A tyrosine on one helix of an immunity protein from Pseudomonas sits at the centre of this binding site, where both chains of an antibody Fv meet it. Each candidate below carries mutations in that antibody and is compared with the reference, the best design up to that point. Structures and changes in binding are all predicted here, not measured.

Target sequence: MSYLESVIINEPIADVLTAFIPRVPYQTIDYLYVQFKFEVIANGELIEVYKQLFKDGVFVKNEKGQPMKGPNWSVPDFVTLNKYRADTLDTPSNPV

Starting antibody: VH: EVQLVQSGPELKKPGASVKVSCKASGYTYTHYLFNWVRQAPGQGLEWMGWISSVEDDTTYADDFKGRFVFSLDTSVSTAYLQISSLKAEDTAVYYCERLGPPSNWGQGTLVTVSS VL: DIQVTQSPSSLSASVGDRVTITCITSTDPLSILNWYQQKPGKVPKLLISGASRLQPGVPSRFSGSGSGTDFTLTISSLQPEDVATYYCLQLYLDLLTFGQGTKVEIK

Backbone model:
Amino acid sequence: MSYLESVIINEPIADVLTAFIPRVPYQTIDYLYVQFKFEVIANGELIEVYKQLFKDGVFVKNEKGQPMKGPNWSVPDFVTLNKYRADTLDTPSNPV
Amino acid sequence: EVQLVQSGPELKKPGASVKVSCKASGYTYTHYLFNWVRQAPGQGLEWMGWISSVEDDTTYADDFKGRFVFSLDTSVSTAYLQISSLKAEDTAVYYCERLGPPSNWGQGTLVTVSS
Amino acid sequence: DIQVTQSPSSLSASVGDRVTITCITSTDPLSILNWYQQKPGKVPKLLISGASRLQPGVPSRFSGSGSGTDFTLTISSLQPEDVATYYCLQLYLDLLTFGQGTKVEIK
């Protein structure tokens, strides 16, 4: 199971979005949920959580309307705990 | 059941424009992500880009930046591909795809560009 | 810079043979690889998502493996209905890239 698949399946939606946006755009994360956890898309959960993250100050938009880290952004636990790091997955790399 | 139905074949002259439609039916969700894929006669598949209903997010593959424009009308569940300044090398079948369980492809739209 | 190299470009095998198709990418592990089948005259069909996740209704003789930059589609026992062109598709960030395709034929 790849790093992205493991994260999509196992982590809360808010943490996935927080960890990857803006480097991985929203539509890519949407596409990953369609492939690996379709109920998130079917129930409208992804877009609702994304909008809430803006309301919470985790993300803000720049002058061009693009998302960027906001004042309340913080790194999710699965990143700081190195939960899916190389020593525990099939294809080790240096994740961000 | 979910279906993607594309507009019919087009015969165009160089320099003209074409607009291909891709209508989703049987799908009750308002969130749409559509891929556009080109296949020239006898050739492989080329990803052209995608469009999402979220904030009009559109990505074009490098070879499709310029004359190719995606749009989406969520009120009628329809994605559009517009090609301007048509060239002979634009002759191809154009597919729309929406990934999901199961993956859905439109039937393809043949666009032929000849003088 | 995203390059997806698929090999072989074509192959011919007998019914019952094991067939292996390889897809090599030039990008890092923040990518997802899918496999598609296109039978002659038909629209493409997703077989495998995420390198190894078999799609519903796809026969169990199809399998996918690999990670990082090396990925393999295997048909354990080739059947006549498997005559098709097979494509890998790499997702990296917001870009999708098809391999050039592998045409599979029966001897």

Numbering runs sequentially along each chain, and antibody residues are labelled heavy-chain or light-chain. The central tyrosine is the target's Tyr31, which initially touches heavy-chain Leu33, Trp50 and Leu99 and light-chain Leu91 and Leu96.

## Light-chain 93

Might isoleucine in place of light-chain Leu93 make the antibody a weaker binder?

Prediction: Not weaker; stronger, in fact. In CDR-L3, the leucine rests against the target's Arg23 and Val24, while its backbone forms a hydrogen bond with Thr28. Isoleucine keeps the bond but loses those side-chain contacts, so the contacts alone do not explain the gain. Branching closer to the backbone may help hold the loop in a suitable shape. This candidate becomes the reference.

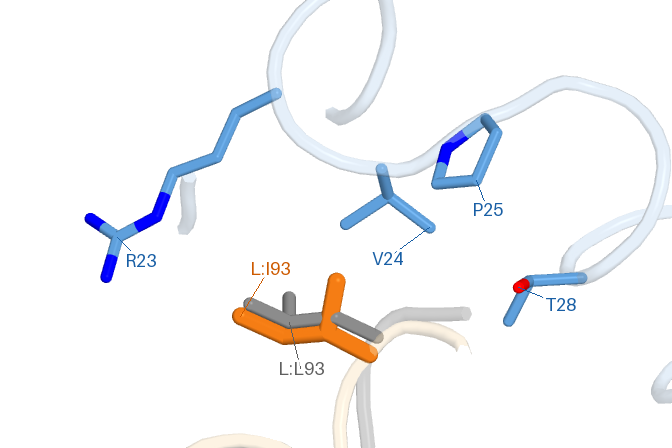
Isoleucine (orange) in place of light-chain Leu93 (gray), with the target's Arg23, Val24, Pro25 and Thr28 in blue. Here and below, any dashes link polar atoms that lie close in one sampled model; the text goes by what most predictions agree on, which may be fewer bonds.

## Heavy-chain 29 and light-chain 32

Do isoleucine in place of heavy-chain Tyr29 and tyrosine in place of light-chain Ile32 do anything to binding?

Prediction: Yes, they weaken it greatly. In the reference, the CDR-H1 tyrosine lies against the target's Phe38 and Ala42, and the CDR-L1 isoleucine nestles among its Leu4, Leu32 and Phe36. The candidate cannot be placed reliably on the target, so its contacts are unknown. Losing a ring may uncover one hydrophobic patch, and adding one may crowd the other, but the two effects cannot be separated. Neither mutation is kept.

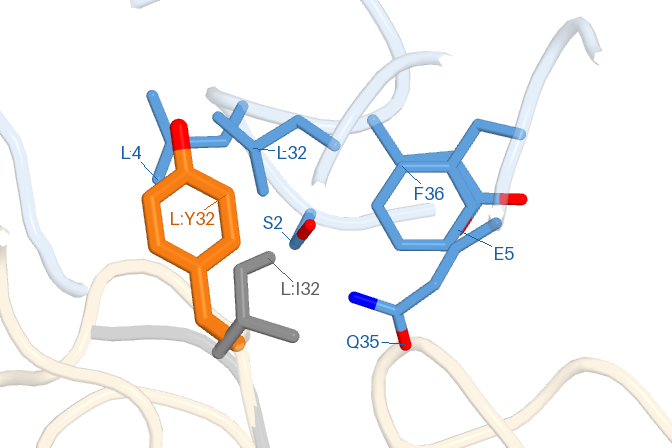
Tyrosine in place of light-chain Ile32, overlaid on the reference's pose near the target's Leu4, Leu32 and Phe36.

## Heavy-chain 99 and light-chain 29

Would you expect isoleucine in place of heavy-chain Leu99, with aspartate in place of light-chain Pro29, to improve, impair or maintain binding?

Prediction: It likely improves. In CDR-H3, isoleucine retains the leucine's contacts with the target's Tyr31 and Val34 and gives up Gln35. In CDR-L1, the proline only grazes the target's Asp90, whereas aspartate forms a salt bridge with its Arg85. Elsewhere, light-chain Asn34 gains a hydrogen bond to the central tyrosine, and light-chain Leu30 loses touch with the target's Leu4.

Pairing opposite charges is a plausible source of the gain, but neither mutation is tested alone. Both enter the reference.

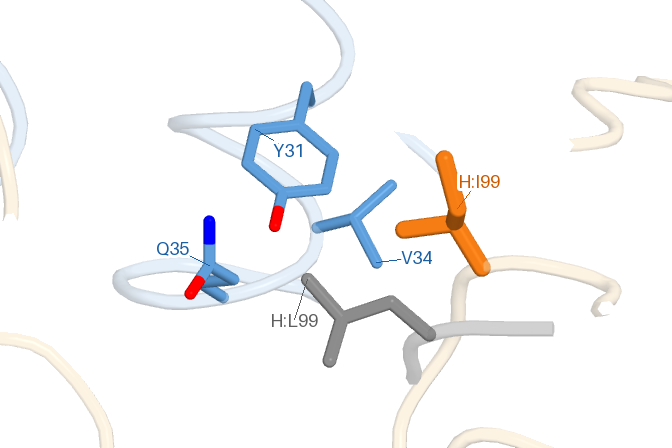
Isoleucine in place of heavy-chain Leu99, beside the target's Tyr31, Val34 and Gln35.

## Heavy-chain 57

How does the candidate with histidine in place of heavy-chain Asp57 compare with the reference in affinity?

Prediction: It matches the reference closely. This CDR-H2 position leans on the target's Gln27 whether it holds a small acid or an imidazole ring. The negative charge therefore seems unnecessary for the contact, and the ring finds no additional partner. The reference keeps its aspartate.

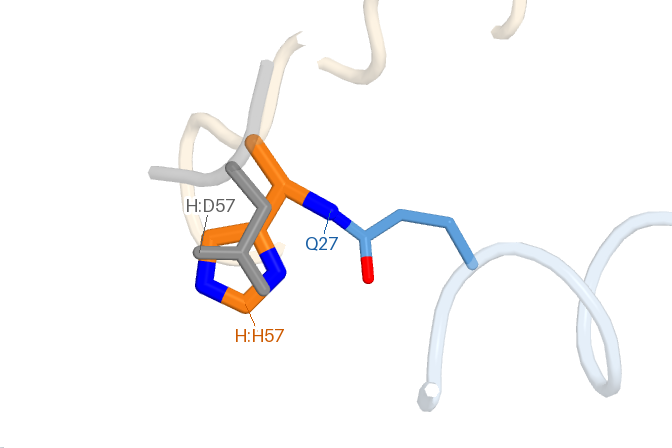
Histidine in place of heavy-chain Asp57, next to the target's Gln27.

## Heavy-chain 55 and 99

Could glycine in place of heavy-chain Glu55, together with arginine in place of heavy-chain Ile99, make a weaker binder?

Prediction: Yes, a much weaker one. The CDR-H2 glutamate touches the target's Tyr26, while glycine makes no lasting contact. Arginine reaches the target's Tyr31 and Val34, as isoleucine does, and adds contact with Gln35 and hydrogen bonds to Tyr31 and Gln35.

Those bonds may not repay the cost of burying a charge in a largely nonpolar spot. Glycine could also loosen its loop, so the loss cannot be assigned to either mutation. Both are dropped.

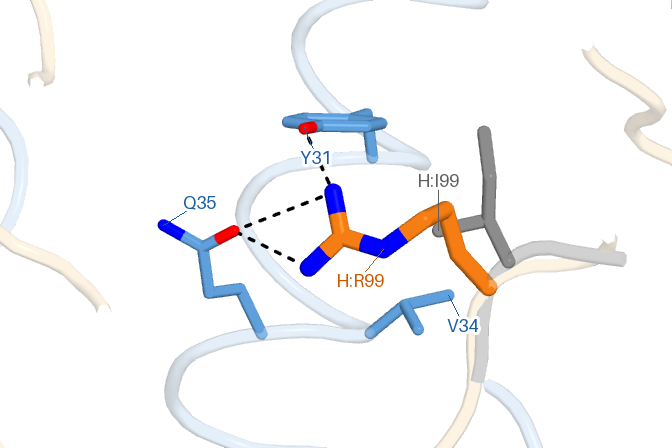
Arginine in place of heavy-chain Ile99, with the target's Tyr31, Val34 and Gln35.

## Heavy-chain 101

Does leucine in place of heavy-chain Pro101 change binding at all?

Prediction: Not really, it is neutral. Both residues meet the target's Phe38 from CDR-H3, and with leucine, heavy-chain His31 no longer presses against the target's Asp30. A larger hydrophobic side chain might seem a natural partner for phenylalanine, but it brings no net benefit here. Proline stays in the reference.

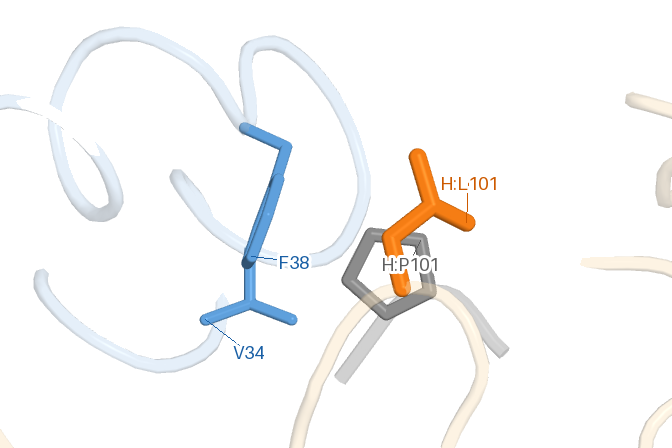
Leucine in place of heavy-chain Pro101, near the target's Val34 and Phe38.

## Heavy-chain 57 again

Is leucine in place of heavy-chain Asp57 likely to improve, impair or maintain binding?

Prediction: It likely maintains it. Leucine preserves the aspartate's contact with the target's Gln27 and extends to Tyr26. Its nonpolar surface can lie against that ring, but the added contact seems too peripheral to matter. The mutation is not carried forward.

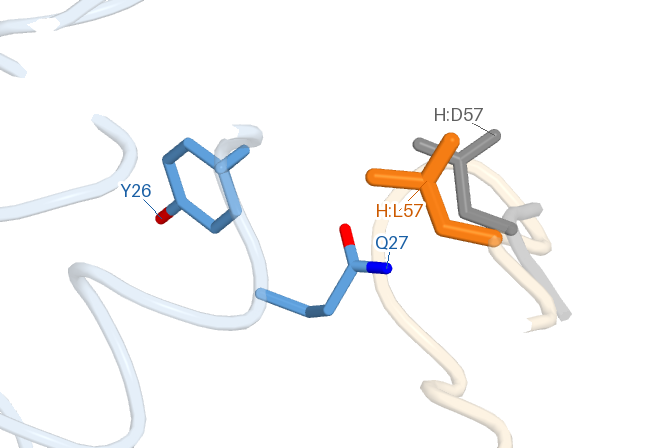
Leucine in place of heavy-chain Asp57, alongside the target's Tyr26 and Gln27.

## Heavy-chain 55

With phenylalanine in place of heavy-chain Glu55, how does affinity compare with that of the reference?

Prediction: The two are about level. Where glutamate touches the target's Tyr26, phenylalanine spreads across Tyr26, Ile47 and Tyr50, a suitable setting for an aromatic ring. Heavy-chain Ser52 also gains contact with the target's Gln27, but heavy-chain Val54 loses its hold on Ile47. The ring may partly be taking over a neighbour's job, leaving little net change. The reference stands.

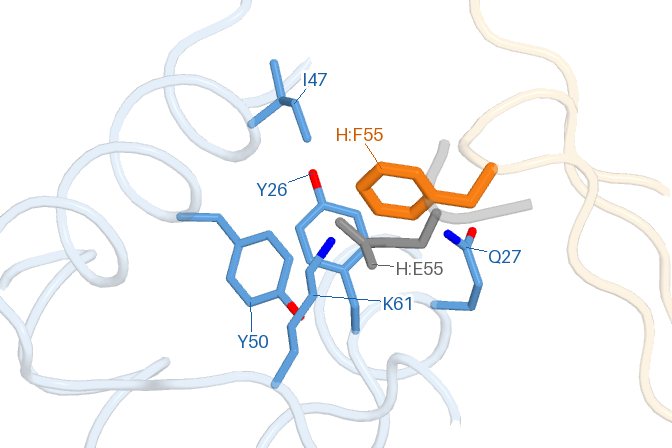
Phenylalanine in place of heavy-chain Glu55, with the target's Tyr26, Ile47 and Tyr50.

## Light-chain 93 again

Might asparagine in place of light-chain Ile93 weaken the antibody's binding?

Prediction: Yes, and by a wide margin. The backbone hydrogen bond to the target's Thr28 survives, but contacts elsewhere suffer. Light-chain Asp29 loses its salt bridge with the target's Arg85, and light-chain Leu91 parts from Thr28, although light-chain Leu30 regains the target's Leu4.

Leucine, isoleucine and asparagine all make the same backbone bond, so that bond cannot account for their differences. A branched hydrophobic side chain may support the surrounding loops in a way that a polar amide cannot. Isoleucine is retained.

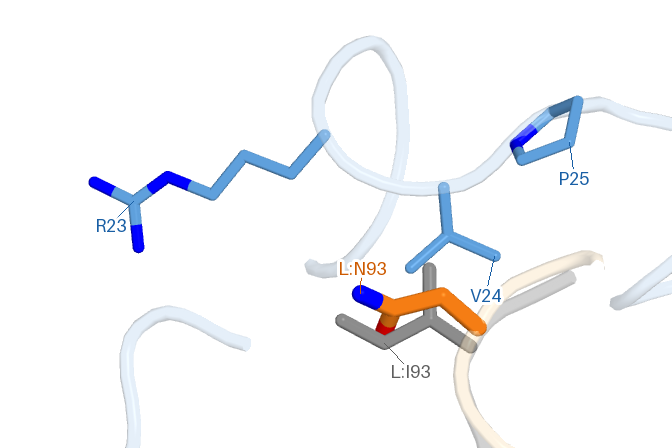
Asparagine in place of light-chain Ile93, near the target's Arg23, Val24 and Pro25.

## Light-chain 31

Does aspartate in place of light-chain Ser31 have any effect on binding?

Prediction: Yes, it weakens it. Both side chains merely brush the target's Leu4 from CDR-L1, and light-chain Leu30 picks up contact with that leucine. These contacts offer no clear explanation. One possibility is that a negative charge is unwelcome beside a hydrophobic residue, with no positive partner to offset it. Serine stays.

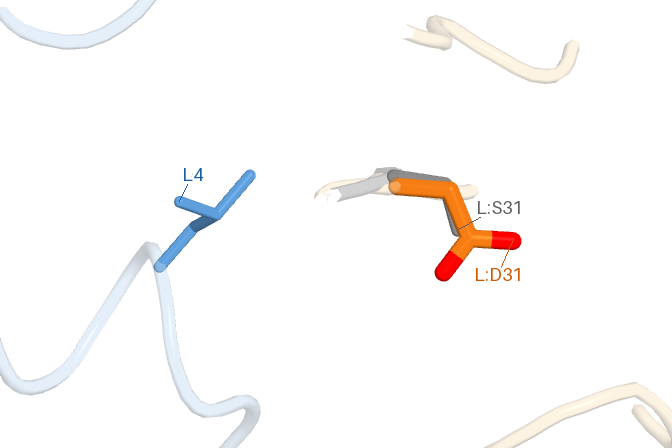
Aspartate in place of light-chain Ser31, beside the target's Leu4.

## Heavy-chain 101 again

What would you estimate for lysine in place of heavy-chain Pro101: improved, impaired or maintained binding?

Prediction: Likely improved. Lysine lies against the target's Phe38, as proline does, and gains no new partner, so the reason is uncertain. Its hydrocarbon stem can cover an aromatic ring while its charged tip stays in water or interacts with the ring's face. Since leucine is neutral here, simply removing proline seems an insufficient explanation. This candidate becomes the reference.

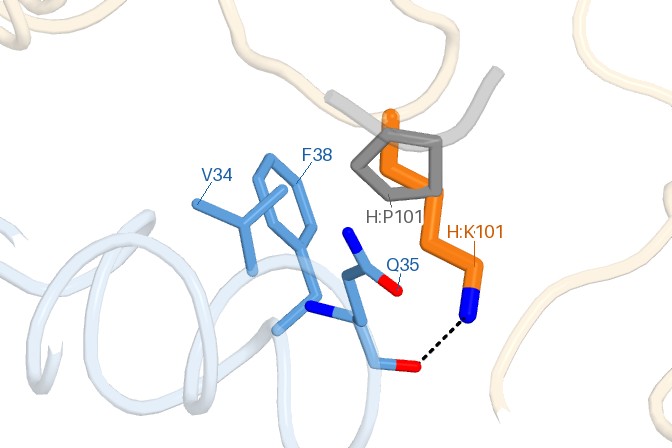
Lysine in place of heavy-chain Pro101, with the target's Val34, Gln35 and Phe38.

## Back to heavy-chain 57

How does the candidate with glutamine in place of heavy-chain Asp57 measure up against the reference?

Prediction: Its affinity is much the same. The longer, uncharged amide touches the target's Gln27 just as aspartate does. With histidine and leucine also neutral, this position appears tolerant of differences in charge, size and polarity. Aspartate remains.

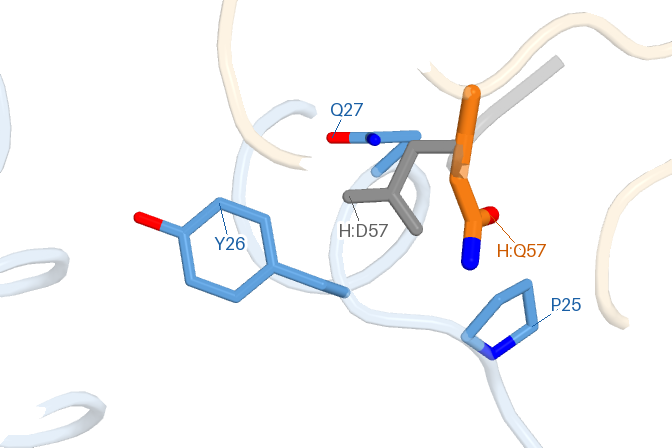
Glutamine in place of heavy-chain Asp57, near the target's Pro25, Tyr26 and Gln27.

## Heavy-chain 55 again

Would aspartate in place of heavy-chain Glu55 make a weaker binder?

Prediction: Not weaker, just equivalent. In the current reference, glutamate has no persistent target contact. The shorter aspartate touches and hydrogen-bonds to the target's Tyr50 and forms a salt bridge with Lys61. Heavy-chain Leu33 and Val54 gain contacts with the target's Gln27 and Tyr50, respectively, while heavy-chain Thr59 loses its hydrogen bond to Gln27.

That loss may offset the gains, and exposed polar pairs often add little because water competes for them. The mutation is set aside.

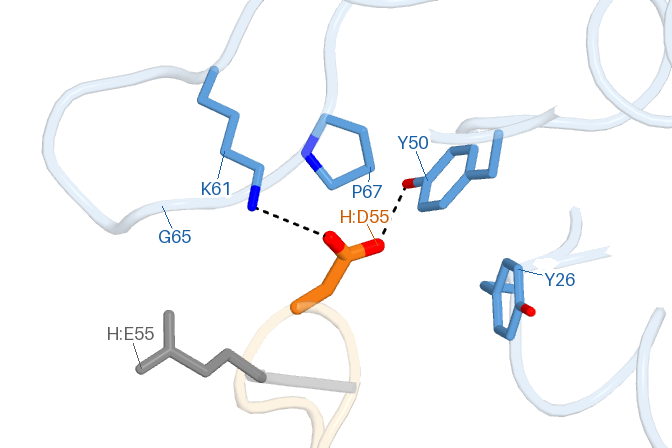
Aspartate in place of heavy-chain Glu55, with the target's Tyr26, Tyr50 and Lys61.

## Heavy-chain 52

Does isoleucine in place of heavy-chain Ser52 do anything to binding?

Prediction: Nothing appreciable. The CDR-H2 serine scarcely reaches the target's Gln27, whereas isoleucine fits against Tyr26, Gln27 and Asp30. There is evidently room for it, but covering polar groups with hydrocarbon may cost as much as the closer fit earns. The reference keeps serine.

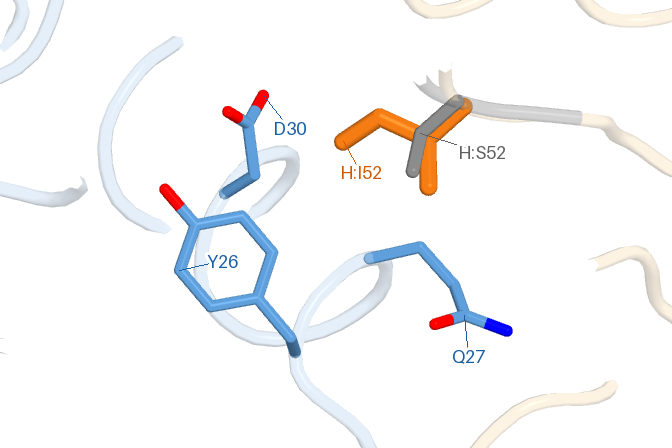
Isoleucine in place of heavy-chain Ser52, against the target's Tyr26, Gln27 and Asp30.

## Heavy-chain 52 and 99

Would you expect threonine in place of heavy-chain Ser52, with leucine in place of heavy-chain Ile99, to improve, impair or maintain binding?

Prediction: It likely impairs it. Threonine, like serine, only skims the target's Gln27, and leucine meets the same Tyr31 and Val34 as isoleucine, so the contacts do not reveal the cause. The tolerance of isoleucine at heavy-chain 52 hints that the shape of heavy-chain 99 matters more, but this pair cannot establish that. Neither mutation is kept.

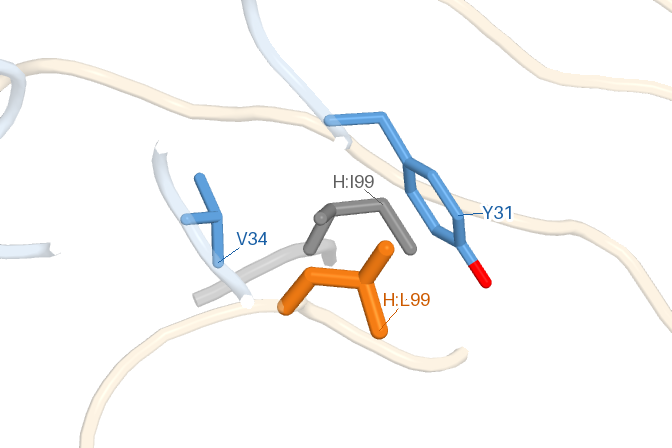
Leucine in place of heavy-chain Ile99, beside the target's Tyr31 and Val34.

## What this target wants

The best design carries heavy-chain Ile99 and Lys101 and light-chain Asp29 and Ile93. Its interface is modelled with confidence, and it is predicted to bind far better than the starting antibody.

Final antibody: VH: EVQLVQSGPELKKPGASVKVSCKASGYTYTHYLFNWVRQAPGQGLEWMGWISSVEDDTTYADDFKGRFVFSLDTSVSTAYLQISSLKAEDTAVYYCERIGKPSNWGQGTLVTVSS VL: DIQVTQSPSSLSASVGDRVTITCITSTDDLSILNWYQQKPGKVPKLLISGASRLQPGVPSRFSGSGSGTDFTLTISSLQPEDVATYYCLQLYIDLLTFGQGTKVEIK

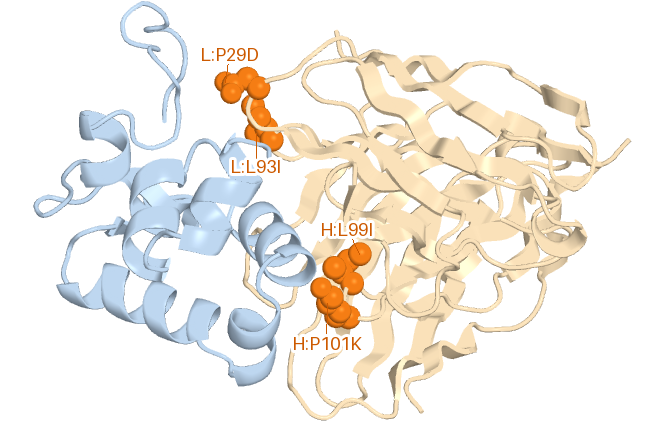
The final complex, with the target in pale blue, the antibody in pale orange and the side chains that differ from the start as orange spheres.

The predictions favor a hydrophobic enclosure around the target's Tyr31, formed by heavy-chain Leu33, Trp50 and Ile99 and light-chain Leu91 and Leu96, with light-chain Asn34 supplying a hydrogen bond. On the flanks, they favor keeping the aromatic heavy-chain Tyr29 against the target's Phe38 and the aliphatic light-chain Ile32 among its Leu4, Leu32 and Phe36, though these are only changed together.

The clearest individual preferences are isoleucine at light-chain 93 and lysine at heavy-chain 101. Charges in the best design include light-chain Asp29 facing the target's Arg85 and light-chain Arg53 facing its Glu5, although neither bridge is tested in isolation.

The predictions discourage asparagine at light-chain 93 and aspartate at light-chain 31 and, less certainly, arginine at heavy-chain 99 or a bulky ring at light-chain 32. Heavy-chain 52, 55 and 57 accept varied side chains, but extra contacts there bring no predicted gain.